# Minibinder substitutions against ribonuclease VapC

The target was ribonuclease VapC from Pseudomonadota.

Target sequence: MYLLDTNVLSEIRKIRSSHTPPQFLAWFDSIRLDDCYLSVITLLEIEQGILRVRHRGGEAQFARLQRWLNDTVVPTFDSRILPIDRHTARICARLHVSDQRPYNDALIAATAIRNDLTLVTRNTRDFAELNVPLLNPFSDGL

Starting binder: SDFFDDDDDDDDDRDRERSRDRATASRLLLKYLRNGGKERDRREFLEYLRRVDLFGFDKDFLEVLMEWGERNR

The predicted pose of the binder on its target:
């Protein structure tokens, strides 16, 4: 079962409207929707990105993205948008003991560990030292 | 890389109509996927999707989501 990061969800959104890498398509064709989860931190990151579009004056794009998020993504994943509970926070603290970077990656990794999920991400380097199961569908997609 | 760079900019009144139609299409799709994948619900969704004037990007994603959700069976 998989925890999807923001970049992976973005690529899924674009599958029919862009030149999607063949490795990514092969991986996507092998997975089931009910086996895929999101972190609440991923939801946070998407909302921030949408708000930044509006802040730059992209009102029409903001409206389209906000509706996509609220009308399709949130209802589709529903209870599979996983929270940060006290157990997740304690795992995150262990992962992020001396790190001065933002907590986002450690919170996502902790969510995957907490729920026995494989973290699916393009940026496996960002997670390499966090002892979380990783899959890069852009290079490991078979 | 930037999650939001690939969207079309269209800010006319048709965008508000499309927003309501997108919400309806999403509801019909989720009904199909959550009610055991009944052929009646699938036809209702696809017939609605053909009738409405959605952005191609929105229509494409809803079809991807349908196919992805069907693999749960």
């Amino acid at each position: 079962m998989y925890l999807l990061d923001t970049n992976v969800l973005s690529e899924i959104r674009k599958i029919r409207s862009s030149h999607t890498p063949p490795q990514f398509l092969a991986w996507f064709d092998s997975i089931r929707l009910d086996d895929c989860y999101l972190s609440v931190i991923t939801l946070l990151e998407i909302e921030q990105g949408i708000l930044r579009v509006r802040h730059r004056g992209g009102e029409a794009q903001f409206a389209r993205l906000q509706r996509w998020l609220n009308d399709t993504v949130v209802p589709t994943f529903d209870s599979r948008i996983l929270p940060i509970d006290r157990h997740t926070a304690r795992i995150c603290a262990r992962l992020h003991v001396s790190d001065q970077r933002p907590y986002n990656d450690a919170l996502i990794a902790a969510t995957a560990i907490r729920n026995d999920l494989t973290l699916v991400t393009r940026n496996t380097r960002d997670f390499a030292e966090l002892n979380v199961p990783l899959l890069n569908p852009f290079s490991d997609g078979l | 890389s930037d999650f939001f760079d690939d969207d079309d900019d269209d800010d006319d009144d048709r965008d508000r109509e499309r927003s309501r139609d997108r919400a309806t299409a999403s509801r019909l799709l989720l009904k199909y996927l959550r009610n055991g994948g009944k052929e009646r619900d699938r036809r209702e969704f696809l017939e609605y999707l053909r009738r409405v004037d959605l952005f191609g990007f929105d229509k494409d994603f809803l079809e991807v989501l349908m196919e992805w959700g069907e693999r749960n069976r």

However plausible, the structures and binding effects described here were computed, not measured.

## Round 1: F3Q + D15W

The binder's loop residue Phe3 lay against target Thr6, Ser10 and Trp68, while Asp15 in helix 1 formed a salt bridge with target Arg67. Together, the substitutions were predicted to be neutral, and the starting design remained the parent. Gln3 made no lasting contact, Trp15 only grazed target Ala63, and binder Phe4 lost its contacts with target Gly49 and Gln61. These interactions therefore seemed dispensable.

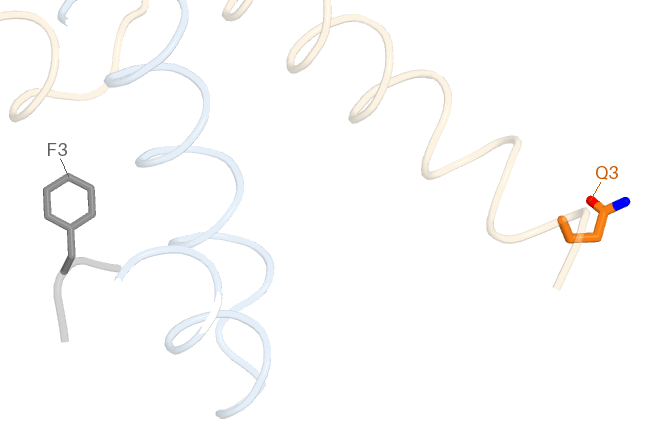
F3Q, with the old binder laid onto the new pose, the old side chain gray and the new one orange; target residues, blue in close-ups, are too distant to appear. These views use one predicted model apiece and draw its polar contacts as dashes; the text follows the consensus of the predictions, so the two can differ.

## Round 2: W68M

Binder Trp68, in helix 3, filled a largely hydrophobic pocket lined by target Leu4, Ile12, Phe28, Ile31, Arg32, Leu33, Cys36 and Phe77. Methionine was predicted to weaken binding. The variant could not be placed reliably, but a slender, flexible chain probably filled less of the pocket than the broad indole ring.

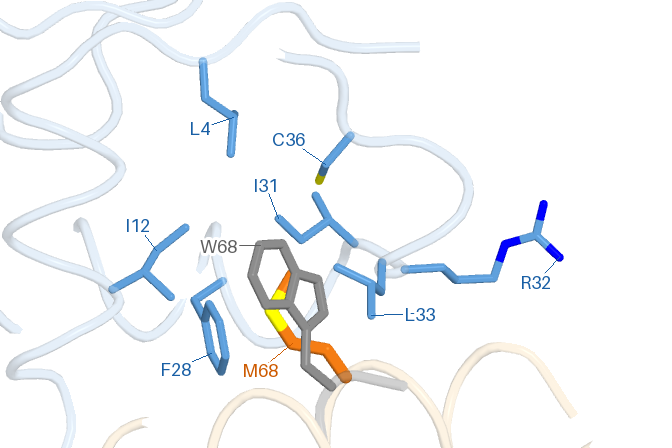
W68M among target Leu4, Ile12, Phe28 and Leu33.

## Round 3: W68F

Phenylalanine replaced the same pocket-filling tryptophan, keeping the position aromatic. It was predicted to impair binding, and the pose was uncertain. Aromatic character alone appeared insufficient, perhaps because a single ring was too small.

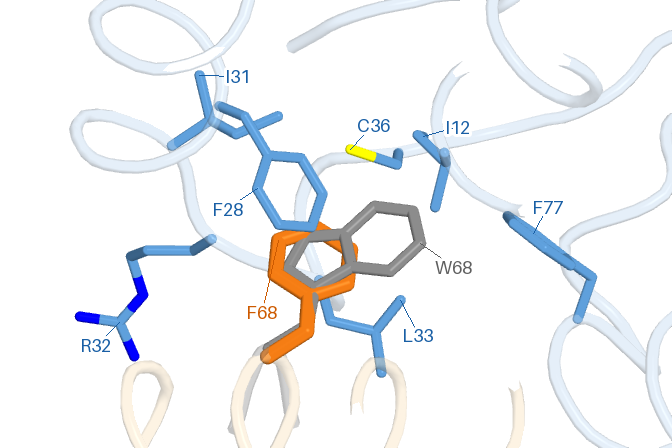
W68F among target Ile12, Phe28, Leu33 and Phe77.

## Round 4: D6E + E63D

The binder's loop residue Asp6 brushed target Arg13 and Lys14, and Glu63 in helix 3 formed a salt bridge with target Arg16. The pair was predicted to be deleterious. No dependable pose emerged. Both charges were preserved, so the shorter Asp63 may have struggled to reach the arginine, though Glu6 could also have been responsible.

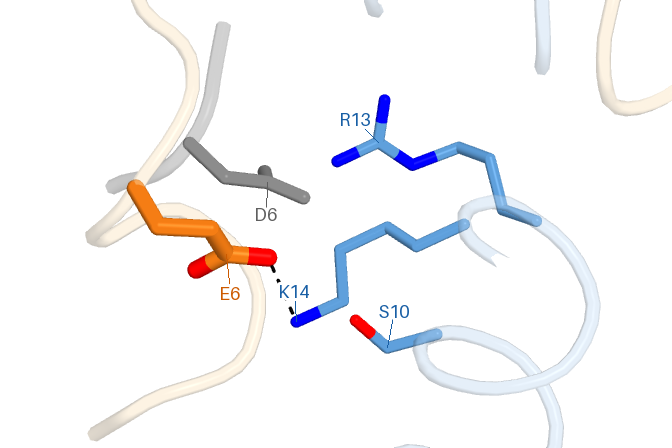
D6E beside target Ser10, Arg13 and Lys14.

## Round 5: R71M

Binder Arg71, in the terminal loop, hydrogen-bonded to the backbone of target Phe28 and Ile31 and rested against target Asp29. Its replacement was predicted to weaken binding. Although the new contacts were unresolved, methionine has no side-chain donor for backbone carbonyls, which plausibly explained the loss.

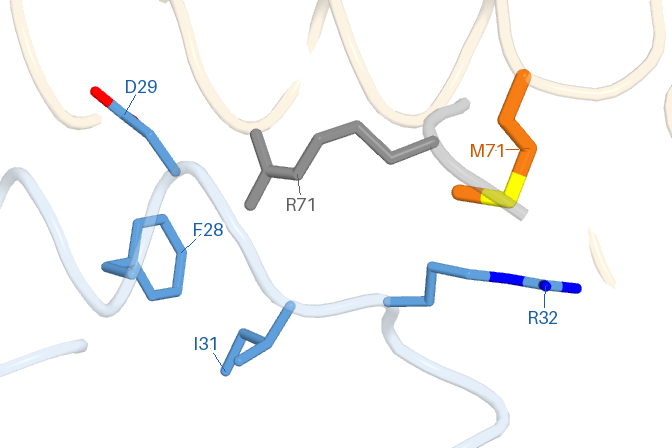
R71M, laid onto the parent's pose, near target Phe28, Asp29 and Ile31.

## Round 6: D15K + D60I

Binder Asp15 paired with target Arg67, and Asp60 in helix 3 lay against target Arg16. Changing both was predicted to impair binding, with no trustworthy pose. Since losing Asp15 had been tolerated in round 1, likelier causes were repulsion between Lys15 and the arginine, or removal of the acid at position 60.

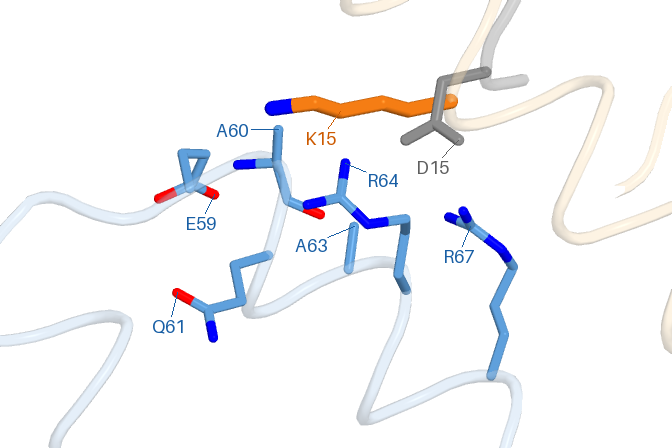
D15K, laid onto the parent's pose, near target Ala63, Arg64 and Arg67.

## Round 7: F3L + L62E

Binder Phe3 contacted target Thr6, Ser10 and Trp68, whereas Leu62 in helix 3 only skimmed target Thr72. The combination was predicted to be deleterious, and its placement was unclear. Position 3 had already tolerated glutamine, so suspicion fell on Glu62, which might have disturbed the binder's own packing. That substitution was not tested alone.

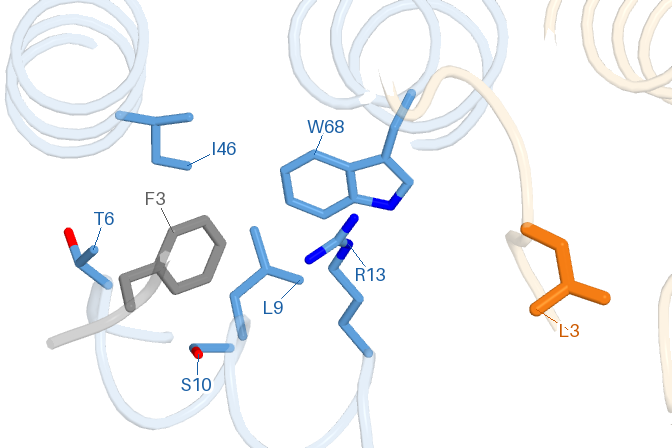
F3L, laid onto the parent's pose, near target Thr6, Ser10 and Trp68.

## Round 8: S19W + N72I

Binder Ser19, in helix 1, touched and hydrogen-bonded to target Arg67, while Asn72 in the terminal loop leaned on target Arg32. Binding was predicted to stay about the same, and the parent was kept. Without a reliable pose, tolerance at both sites could not be distinguished from offsetting effects.

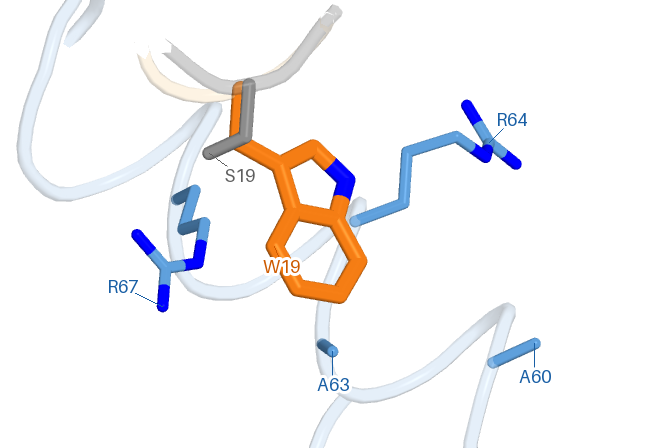
S19W beside target Ala63, Arg64 and Arg67.

## Round 9: D7E + R71L

The binder's loop residue Asp7 made glancing contact with target Gln61 and Arg64, and Arg71 hydrogen-bonded to the backbone of target Phe28 and Ile31. These substitutions were predicted to weaken binding. The geometry was uncertain, but leucine, like methionine, could not supply those hydrogen bonds and was the likelier cause.

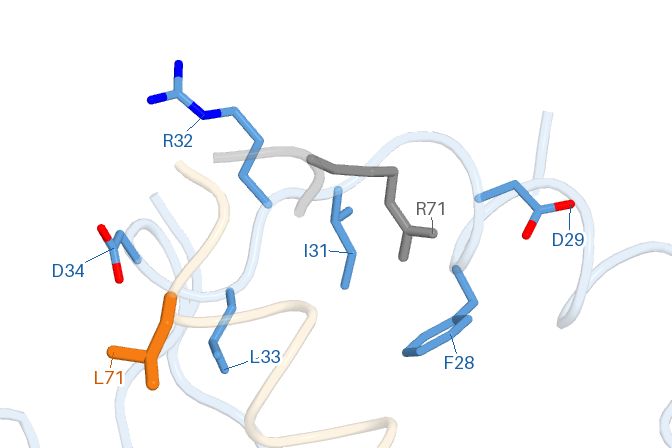
R71L, laid onto the parent's pose, near target Phe28, Asp29 and Ile31.

## Round 10: F4V

The binder's loop residue Phe4 nestled among target Ile46, Gly49, Ile50, Val53 and Leu65, with a backbone hydrogen bond to target Gln61. Valine was predicted to be neutral and was not adopted. No clear pose was obtained, but the result suggested that the ring contributed less than its contacts implied.

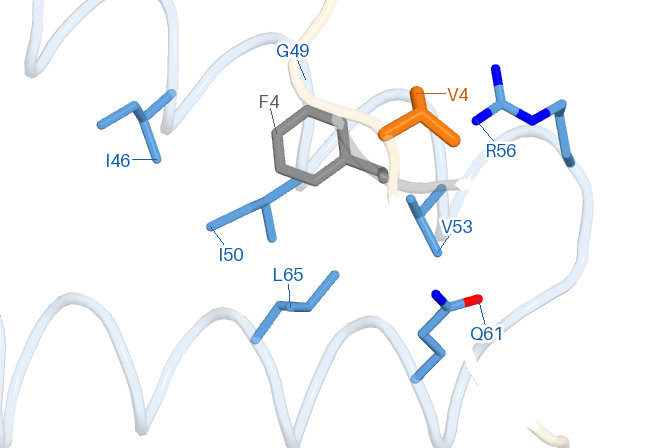
F4V near target Ile46, Ile50, Val53 and Leu65.

## Round 11: D8Q + W68Y

Binder Asp8, in helix 1, lightly touched target Arg64, and binder Trp68 occupied the hydrophobic pocket. The pair was predicted to impair binding and gave no settled pose. Tyrosine probably underfilled the pocket while introducing a hydroxyl, although Gln8 may have contributed.

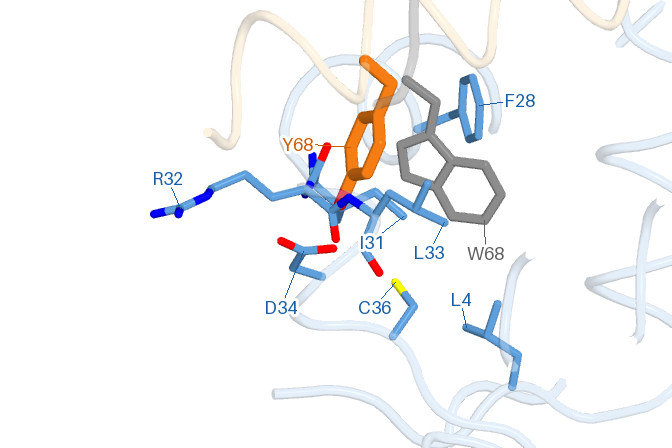
W68Y, laid onto the parent's pose, among target Leu4, Phe28 and Leu33.

## Round 12: D58E

Binder Asp58, in helix 3, had no persistent contact with the target. Lengthening it was predicted to improve binding, and this variant became the parent. Glu58 made no persistent contact either. Meanwhile, binder Phe4 lost target Ile46 and Gln61, and binder Phe57 lost target Arg13. The contacts did not explain the gain, though glutamate's greater helix propensity may have helped.

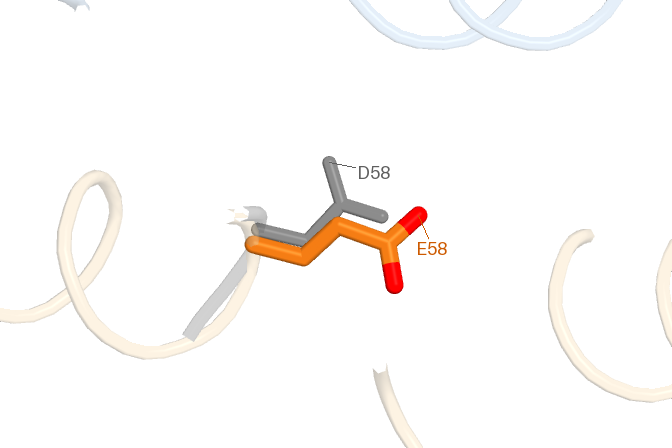
D58E, with no target residue near enough to draw.

## Round 13: L30Y

Binder Leu30, in helix 1, sat against target Pro75 and Thr76. Tyrosine was predicted to weaken binding sharply. The complex could not be modelled with confidence; the larger ring may have crowded this spot on the target helix.

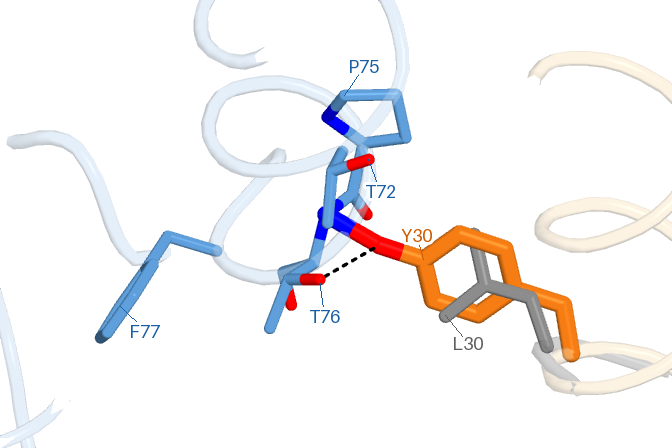
L30Y beside target Thr72, Pro75 and Thr76.

## Round 14: V64L + R71D

Binder Val64, in helix 3, fitted against target Ile15, Arg16 and Phe28. Binder Arg71 hydrogen-bonded to the backbone of target Phe28 and Ile31 and touched target Asp29 and Arg32. The pair was predicted to be strongly deleterious, leaving the pose undetermined. Aspartate would forfeit those hydrogen bonds and might repel target Asp29, while Leu64 may have been too bulky.

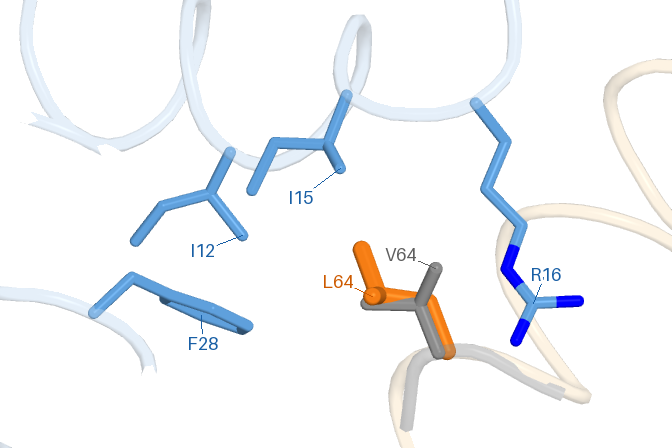
V64L among target Ile12, Ile15, Arg16 and Phe28.

## Round 15: L30I + F57E

Binder Leu30 contacted target Pro75 and Thr76, and Phe57 in helix 3 now rested on target Arg64. Together, the substitutions were predicted to strengthen binding greatly, and both were carried forward. Ile30 retained only the Pro75 contact, Glu57 grazed target Ser17 and Arg64, and binder Arg34 gained a salt bridge with target Asp78. A compact side chain at position 30 and an acid near the target's arginines were both plausible benefits, but neither was isolated.

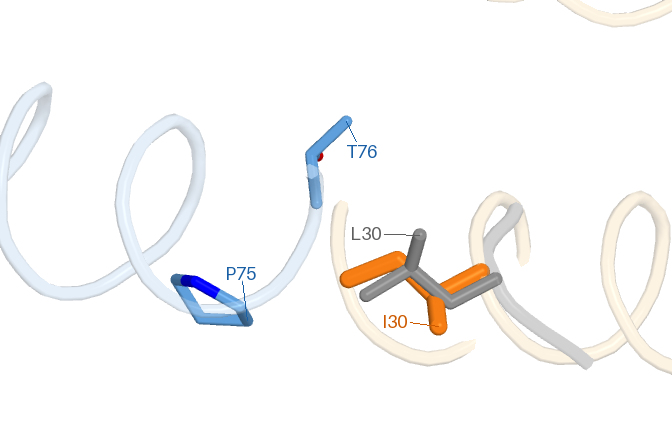
L30I beside target Pro75 and Thr76.

## Round 16: E63F + W68F

Binder Glu63 formed a salt bridge with target Arg16, and binder Trp68 still filled the pocket. Two phenylalanines were predicted to impair binding severely. No credible pose resulted. W68F had already been unfavorable alone, and losing the salt bridge may have compounded it.

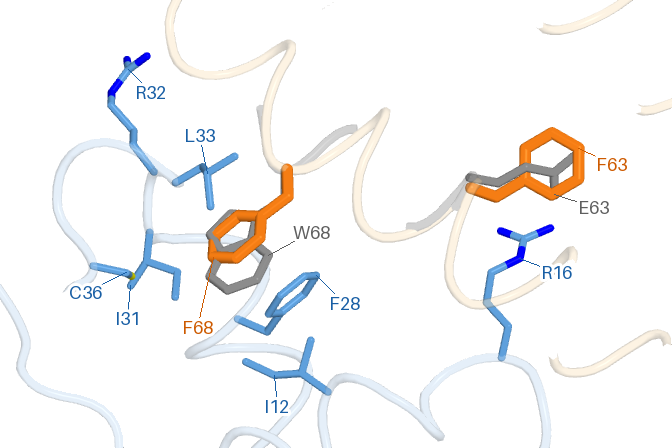
E63F + W68F near target Ile12, Arg16, Phe28 and Leu33.

## Round 17: F61D

Binder Phe61, in helix 3, was surrounded by target Ile12, Arg13, Trp68 and Thr72. Aspartate was predicted to be highly deleterious, and the variant's placement was unreliable. Despite the nearby arginine, this site probably needed nonpolar bulk that a small, charged side chain could not provide.

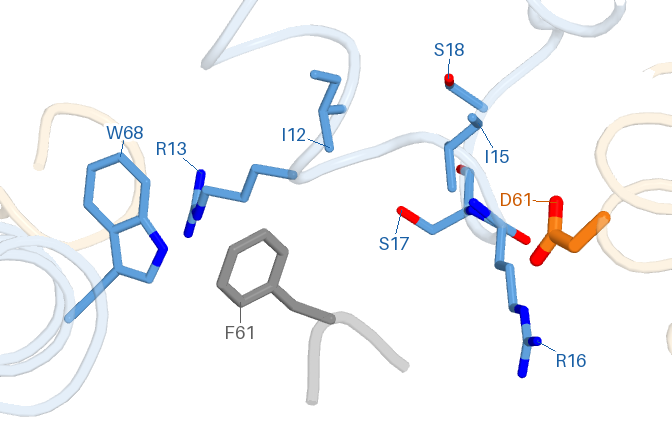
F61D, laid onto the parent's pose, near target Ile12, Arg13 and Trp68.

## Round 18: R22Y

Binder Arg22, in helix 1, lay against target Arg67. Tyrosine was predicted to improve binding substantially, making this variant the parent. Tyr22 contacted target Arg67, Trp68, Asp71 and Thr72 and hydrogen-bonded to Thr72. Binder Asp15 and Ser19 regained their bonds to target Arg67, and binder Ala23 met target Asp71. In exchange, binder Phe61 lost target Ile12, and binder Asn72 lost hydrogen bonds to the backbone of target Leu33 and Asp34. The ring likely helped by covering more surface and removing a positive charge beside the target's arginine.

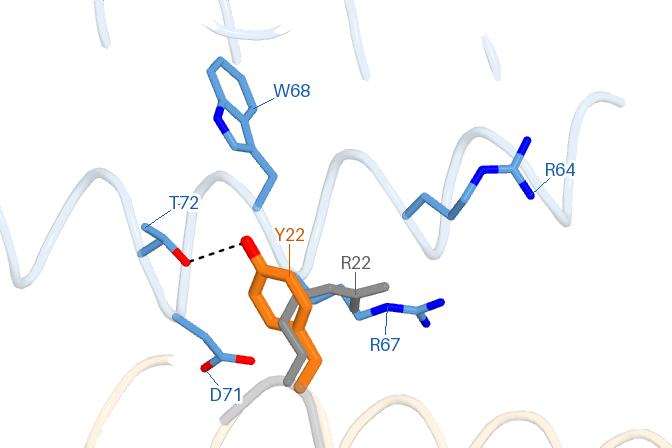
R22Y among target Arg67, Trp68, Asp71 and Thr72.

## Round 19: N72Y

Binder Asn72 leaned on target Arg32 and hydrogen-bonded to it through the binder's backbone. The substitution was predicted to weaken binding markedly, and no convincing pose was found. Isoleucine had been tolerated here alongside S19W, so the ring's size seemed a likelier problem than loss of the amide.

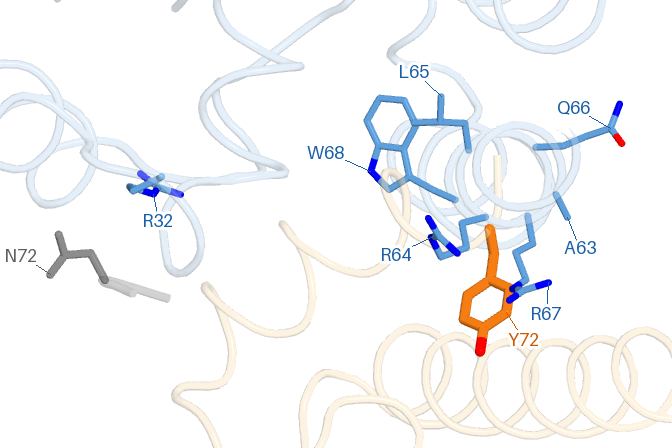
N72Y, laid onto the parent's pose, with target Arg32, Arg64, Arg67 and Trp68.

## The resulting design

The best design came from round 18 and carried R22Y + L30I + F57E + D58E. It was predicted to bind far better than the starting design, with a confidently modelled interface.

Final binder: SDFFDDDDDDDDDRDRERSRDYATASRLLIKYLRNGGKERDRREFLEYLRRVDLFGEEKDFLEVLMEWGERNR

In this model, binder Glu57 formed salt bridges with target Arg13 and Arg64, and binder Glu58 formed one with target Arg67. Neither bridge was evident when these residues were introduced. Binder Phe3 and Phe4 were no longer part of the interface.

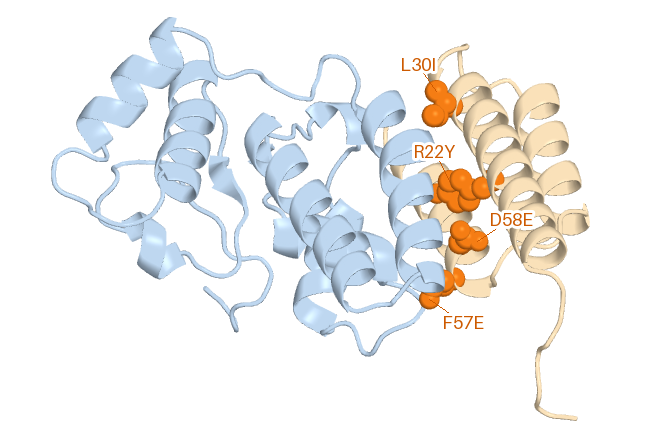
The whole final complex, with the target pale blue, the binder pale orange and side chains that differ from the start as orange spheres.

## What the predictions favored

The predictions favored a binder anchored by helix 3, with tryptophan at position 68 in the pocket around target Phe28 and Leu33, and phenylalanine at 61 against target Arg13 and Trp68. Just beyond that helix, they favored arginine at 71 to hydrogen-bond to the target backbone. On helix 1, they favored tyrosine at 22 against target Arg67 and Thr72, and a compact aliphatic residue at 30 against target Pro75.

Around this core, the best model met the target's Arg13, Arg16, Arg64 and Arg67 with binder acids at 15, 57, 58, 60, 63 and 67. Evidence for individual acids was thinner, and Asp15 appeared replaceable, as did the binder's N-terminal phenylalanines.

The predictions argued against smaller side chains at binder position 68, aspartate at 61, nonpolar or acidic replacements at 71, and tyrosine at 30 or 72. More tentatively, they disfavored positive charge facing target Arg67.